User: The target is a DUF3168 domain-containing protein from Betaproteobacteria: MADPLAWEMALTRAEFLRLLPVAVGDAPFRIDGDGIVSNGGPPPWRIRLEDRPPRAFGPVGIPVLAVTLEVDADGAARDAFIARFLLGYQRAGG
The starting nanobody, numbered sequentially, is: QVQLQESGGGLVQAGGSLRLSCAASGSISNINAMGWYRQAPGKQREFVAISLSIGIMYAGSVKGRFTISRDNAKNTVYLQMNSLEPEDTAVYYCNVIAGVFSYWGQGTQVTVSA

Predicted starting complex, target first:
Amino acid sequence: MADPLAWEMALTRAEFLRLLPVAVGDAPFRIDGDGIVSNGGPPPWRIRLEDRPPRAFGPVGIPVLAVTLEVDADGAARDAFIARFLLGYQRAGG
Amino acid sequence: QVQLQESGGGLVQAGGSLRLSCAASGSISNINAMGWYRQAPGKQREFVAISLSIGIMYAGSVKGRFTISRDNAKNTVYLQMNSLEPEDTAVYYCNVIAGVFSYWGQGTQVTVSA
Repeated sequence: MADPLAWEMALTRAEFLRLLPVAVGDAPFRIDGDGIVSNGGPPPWRIRLEDRPPRAFGPVGIPVLAVTLEVDADGAARDAFIARFLLGYQRAGG
Repeated sequence: QVQLQESGGGLVQAGGSLRLSCAASGSISNINAMGWYRQAPGKQREFVAISLSIGIMYAGSVKGRFTISRDNAKNTVYLQMNSLEPEDTAVYYCNVIAGVFSYWGQGTQVTVSA
């Protein structure tokens, strides 16, 4: 398994999951608690989510979601998957 | 994606001033928030100041002494720290939310001596 990637995202778990199909290229996956696992490949991948307390500033709250991604690929295939994944969430911009 | 470069920390006597800077570079889309947090030895990271589209918020302990500002042309956030006290000693971290991604700087040490 290649080195995992981690981000802190300013969105809810529900919003993360709603956007995930496009971010992974409509590849099938299954959700098992805090884990999300691709149904094989290419490439196989796994995501772990951790809800964290939101940042509150008066009436405004910013959600905080910790996201860990493991991609079972190297080189160009790994880079392509990661680029697509990131683009899917950049388009979501809030 | 987005890289953050912090600068401006250092050693200063109580009552003095420092100005922190944090420049964001890379694939910058929509910057939704820029802010400052700090962590003193043995303590949890705490909020200092944040600039949001709806306004600016400060922690009570720094209100009136610290001022956050932004230069949107440079994607840079500043923290002007005046009337510094030894209790302000901490590593100060820049935080930027671009789109849904939250980025943190490596931190800059601020030390306020009596």

Model: All structures and binding changes here come from computational prediction, not measurement.

User: Binder V100 in CDR3 pairs backbones with target A10 and touches L11, Y89 and A92. What does V100Y do to the complex?

Model: It is predicted to strengthen it, giving the new working design. Tyrosine also reaches target L19 and G93 and adds a backbone hydrogen bond with Y89. The larger ring probably fills this mostly nonpolar patch better.

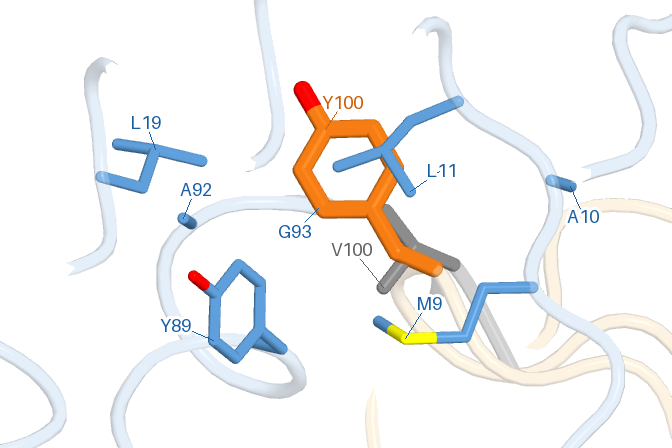
V100Y near target L11, L19 and Y89, with the old side chain gray, the new orange and target residues blue. The close-ups each come from a single predicted structure, whose polar contacts are dashed; a bond that most other predictions lack is treated as absent in the text.

User: Binder N32 grazes target G93, I97 touches A10 and I62, and S102 hydrogen-bonds to E8 and R55. With N32Q/I97K/S102M, does predicted binding drop?

Model: Yes, sharply. Methionine keeps the backbone pairing with target E8 but loses serine's side-chain hydrogen bonds, while lysine shifts to F57. Those losses may outweigh glutamine's new bond to G93.

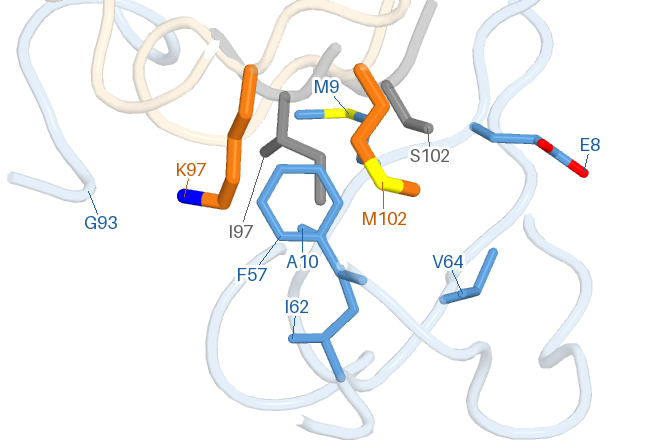
S102M and I97K near target E8, F57 and I62.

User: Binder G99 skims target Y89, Q90 and G93, while F101 lies against W7, M9, L86, Y89 and Q90. Does I97Q/G99T/F101I loosen the hold?

Model: Yes, the modelled hold is reduced. Glutamine and threonine bond to target R55 and Q90, but isoleucine misses M9. Binder F47 and M57 also leave target F57, which may matter more.

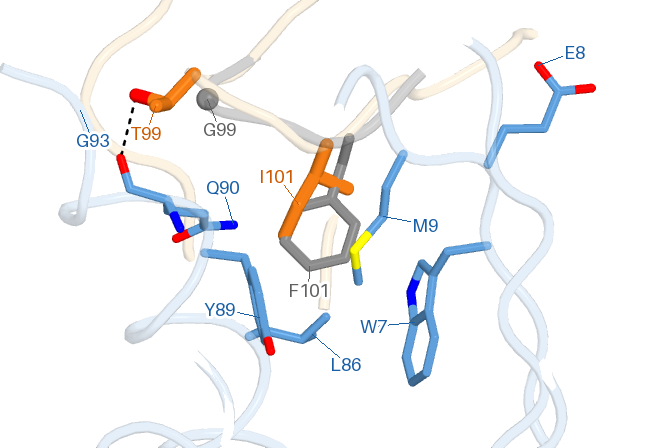
F101I and G99T near target W7, L86 and Q90.

User: Binder S29 grazes target Q90, and M57 touches F57 and V60. Would S29D/N32L/M57L/Y100V leave binding the same?

Model: No, predicted binding falls greatly, with no reliable placement of the binder. Undoing the helpful tyrosine plausibly contributes.

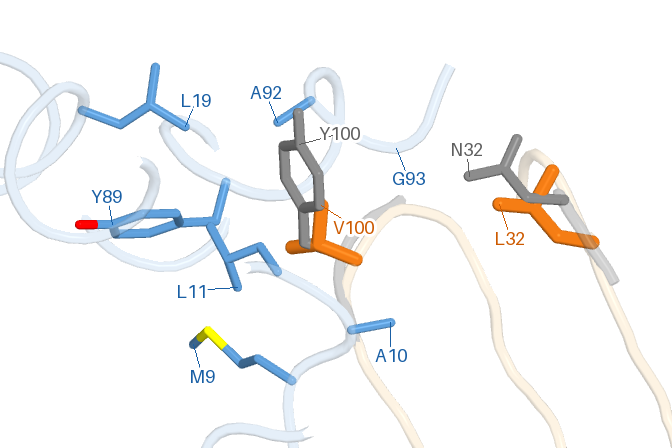
Y100V and N32L near target L11, Y89 and G93.

User: Binder N95 hydrogen-bonds to target R55. Should I prioritize N95I/G99S/F101M?

Model: No, it is predicted to bind far worse. Isoleucine's side chain cannot make that bond, but the binding geometry is too uncertain to assign blame.

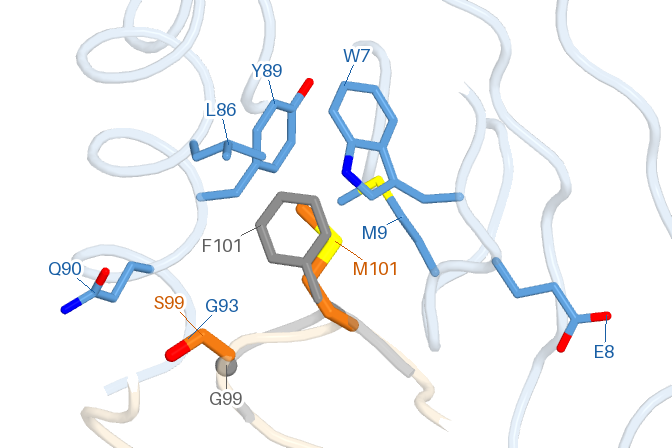
F101M and G99S near target W7, Y89 and Q90.

User: Binder I50 in CDR2 rests on target F57. How does N32K/I50Y/G99T affect recognition?

Model: Predicted recognition suffers badly. Every replacement adds bulk, so crowding is possible, though no dependable structure shows it.

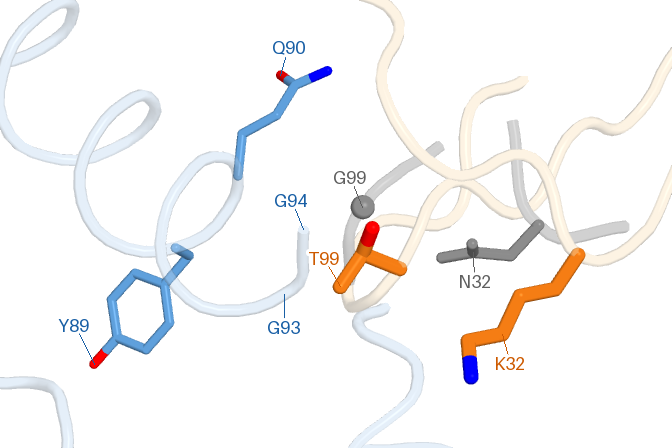
G99T and N32K near target Y89, Q90 and G93.

User: Binder N30 hydrogen-bonds to the backbone of target Q90. What does N30S/I50L/Y100F/S102Y do to the complex?

Model: It greatly weakens it in the prediction. The binder finds no convincing orientation, so the cause stays open.

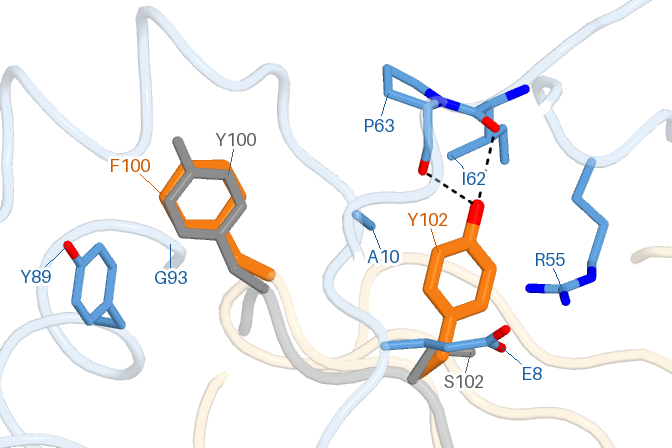
Y100F and S102Y near target E8, R55 and Y89.

User: Binder L52 brushes target V60 and I62, N95 bonds to R55, and F101 sits by W7. Assuming L52D/N95Y/F101V, does binding drop?

Model: No, it is predicted to rise greatly, and this becomes the working design. Y95 lies against target R55 and F57, V101 keeps phenylalanine's partners except M9, and D52 only grazes F57. Binder S27 and S29 gain hydrogen bonds to target Q90. An aromatic ring plausibly suits the flat arginine and phenylalanine groups, though the replacements share the credit.

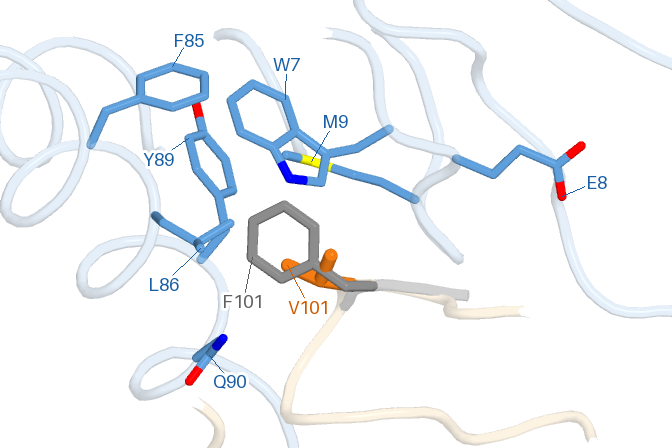
F101V near target W7, L86, Y89 and Q90.

User: Binder S29 now bonds to target Q90, and Y100 covers L11, L19, A92 and G93. Does S29F/G99S/Y100S reduce the hold?

Model: Yes, the predicted hold weakens. F29 and S99 meet target L86, but S100 cannot reach L19. The CDR1 hydrogen bonds to target Q90 and G93 also vanish, a likely further cost.

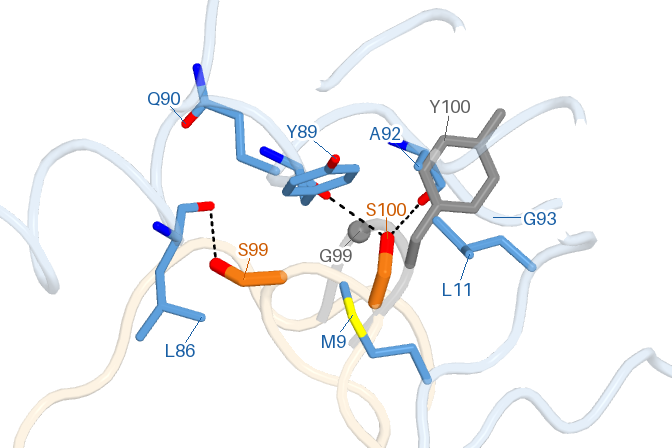
Y100S and G99S near target L11, L86 and Y89.

User: Binder N30 bonds to the backbone of target Q90 and G93. With only N30R/I50F/Y100M changed, is binding the same?

Model: No, computed binding decreases steeply. F50 still meets target F57, but R30 has no lasting partner and M100 misses L19. Lost CDR1 bonds probably contribute.

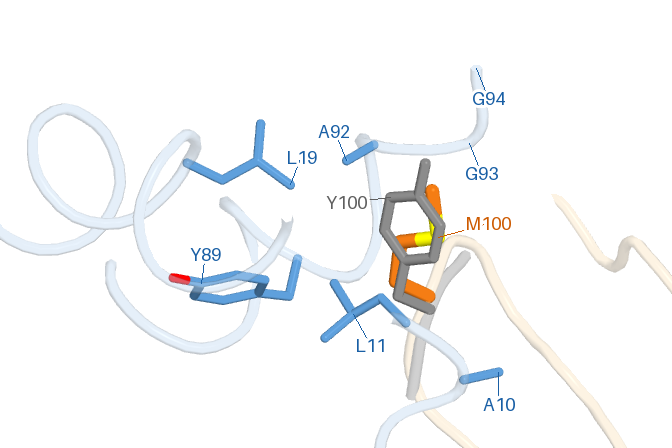
Y100M near target L11, L19 and A92.

User: Binder S29 bonds to target Q90, A33 and I97 touch F57, and I54 has no stable contact. Should I prioritize S29I/A33S/I54R/I97L?

Model: Yes, predicted binding rises, making this the working design. I29 keeps the backbone bond to target Q90 and nestles against L87, Q90 and R91. S33 stays on target F57, L97 grazes A10, and R54 remains unengaged. Isoleucine's packing on the helix is a plausible, though not isolated, cause.

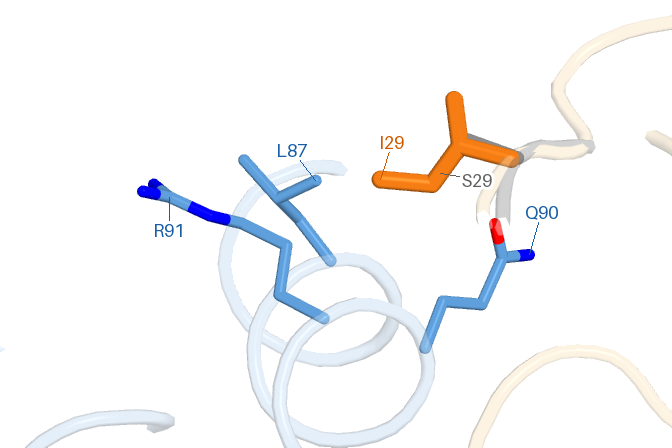
S29I near target L87, Q90 and R91.

User: Binder Y95 rests on target F57. How does Y95D affect recognition?

Model: Predicted recognition suffers. Aspartate forms a salt bridge with target R55, but binder positions 95 and 57 both lose contact with target F57. Covering that ring seems worth more than pairing the charges.

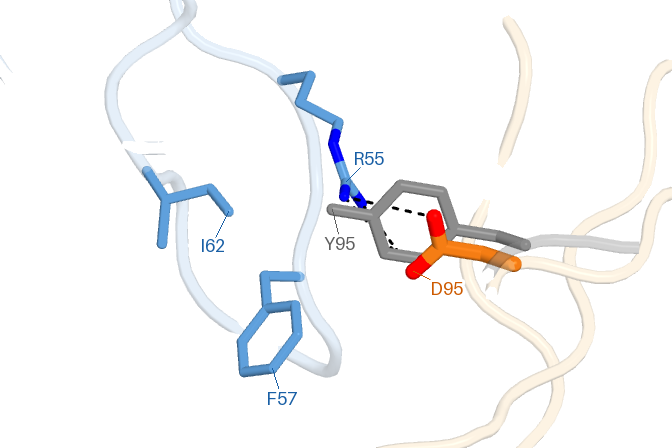
Y95D near target R55, F57 and I62.

User: Binder Y103 hydrogen-bonds to target Q90. What does Y103W do to the complex?

Model: Nothing notable is predicted, so Y103 stays. Tryptophan trades that bond for contact with target W7, apparently an even exchange.

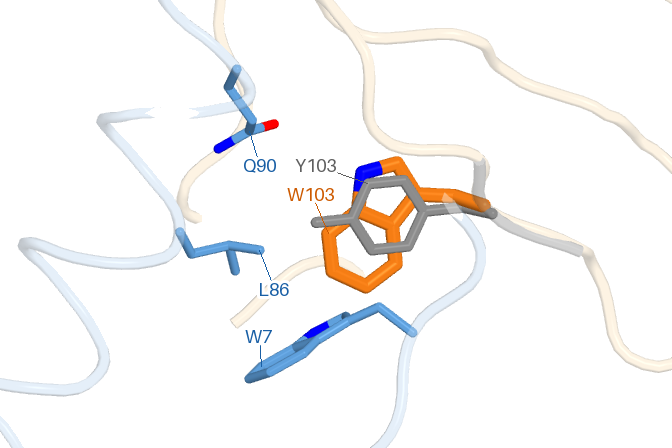
Y103W near target W7, L86 and Q90.

User: Binder N30 bonds to target Q90 and G93, S33 touches F57, G99 skims Q90, and S102 pairs with E8. Does N30F/S33E/G99F/S102Y lower binding?

Model: Yes, a large drop is predicted. E33 and Y102 engage target R55, and F99 spreads over Y89 through A92. However, F30 is left unpartnered and binder I29 leaves target Q90, suggesting the added bulk displaces CDR1.

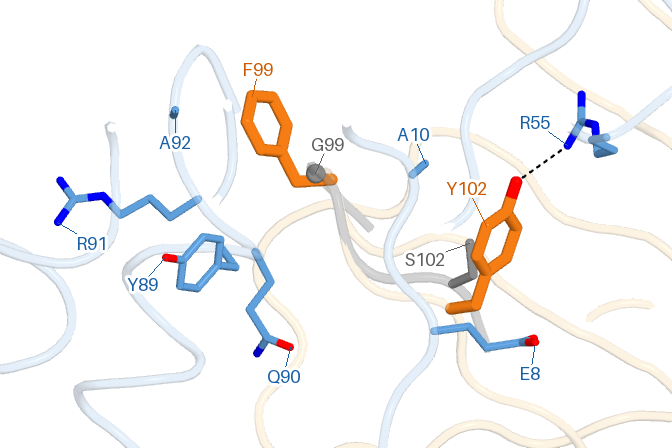
S102Y and G99F near target E8, R55 and Q90.

User: Binder I28 only brushes target Q90. Does I28Y/N30H/Y103W reduce the hold?

Model: No, the modelled hold is about level, and the working design stays. W103 meets target W7, while H30 and I29 let go of Q90. The contacts don't explain why that costs so little.

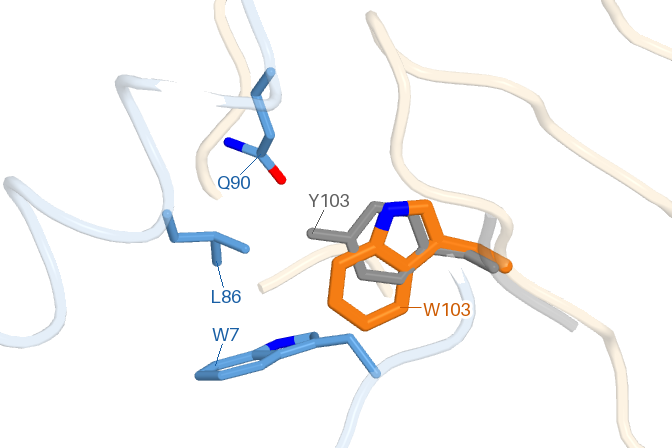
Y103W near target W7, L86 and Q90.

User: Binder S27 bonds through its backbone to target Q90, and V101 touches W7, L86, Y89 and Q90. Would S27L/I28N/Y100V/V101L leave binding unchanged?

Model: No, predicted binding plunges. L101 gains target M9 but loses Y89, V100 falls short of L19, and binder positions 27 to 29 leave Q90. Weakening both loops together is the likely reason.

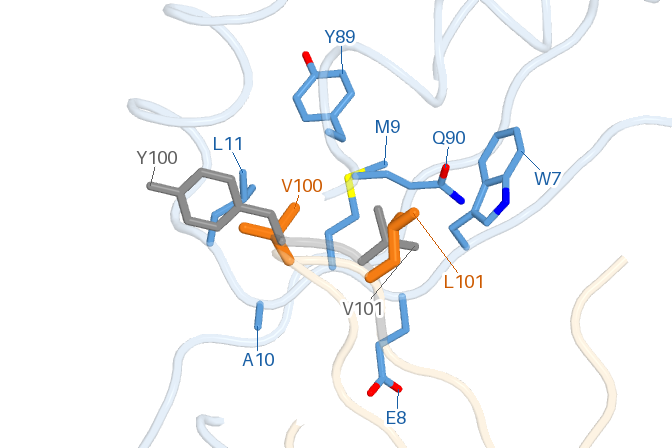
Y100V and V101L near target W7, L11 and Y89.

User: Binder Y100 lies against target L11, L19, A92 and G93. Should I prioritize Y100D?

Model: No, predicted binding falls drastically, and no trustworthy complex emerges. A short, charged side chain probably fits poorly beside those leucines.

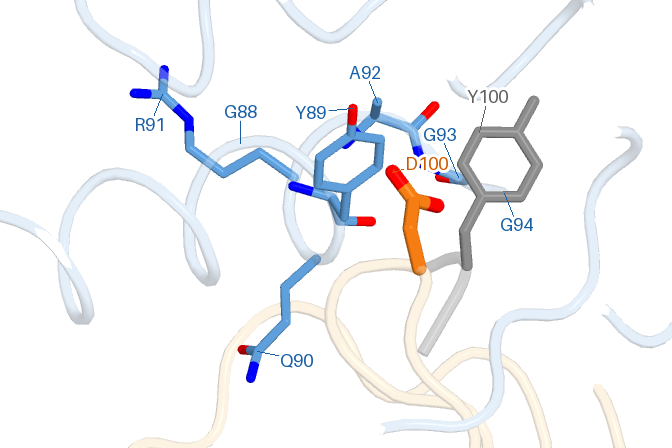
Y100D laid onto the earlier design's pose, near target Y89, A92 and G93.

User: Binder N32 grazes target G93 and G94, near N30's bonds to Q90 and G93. How does N30D/N32S/Y100L/Y103W affect recognition?

Model: It is predicted to worsen. L100 keeps its backbone bonds but misses target L11 and L19, and D30 loses asparagine's hydrogen bonds. W103's contacts with target W7 and L86 apparently cannot compensate.

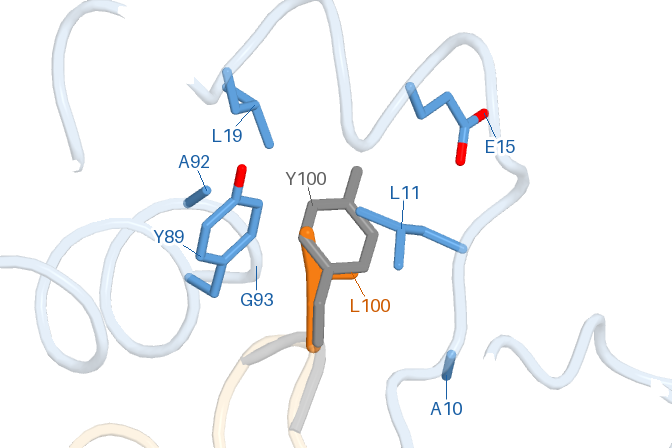
Y100L near target L11, L19 and A92.

User: Which design comes out best, and what does this target want?

Model: The best carries S29I/A33S/L52D/I54R/N95Y/I97L/V100Y/F101V and is predicted, with a confidently modelled interface, to bind far better than the start: QVQLQESGGGLVQAGGSLRLSCAASGSIININSMGWYRQAPGKQREFVAISDSRGIMYAGSVKGRFTISRDNAKNTVYLQMNSLEPEDTAVYYCYVLAGYVSYWGQGTQVTVSA

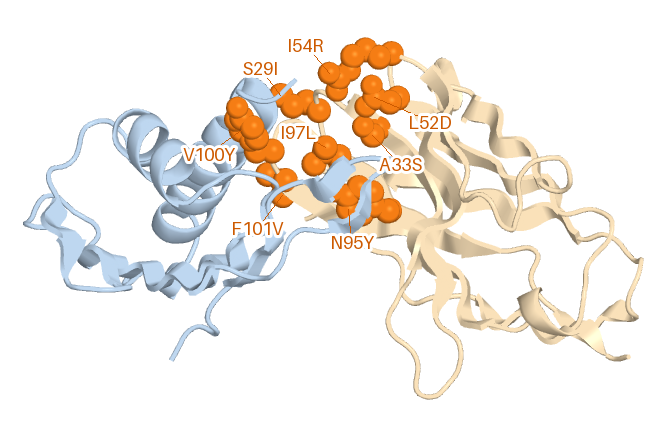
The final complex, with the target pale blue, the binder pale orange and changed side chains as orange spheres.

The predictions favor a CDR3 whose backbone pairs with target E8 and A10, with tyrosine at binder position 100 reaching target L11 and L19. Compact valine fits at 101, serine is retained at 102, and tyrosine or tryptophan serves at 103.

Target F57 appears to want nonpolar cover, supplied by binder Y95, I50 and M57. Along the target helix around Q90, the best design uses isoleucine at binder position 29 and hydrogen bonds from S27 and N30, although N30 is not indispensable.

The predictions argue against aspartate at binder positions 95 and 100, even where it makes a salt bridge. More tentatively, since those replacements came in groups, they disfavor shrinking Y100 or replacing G99, I50 or S102.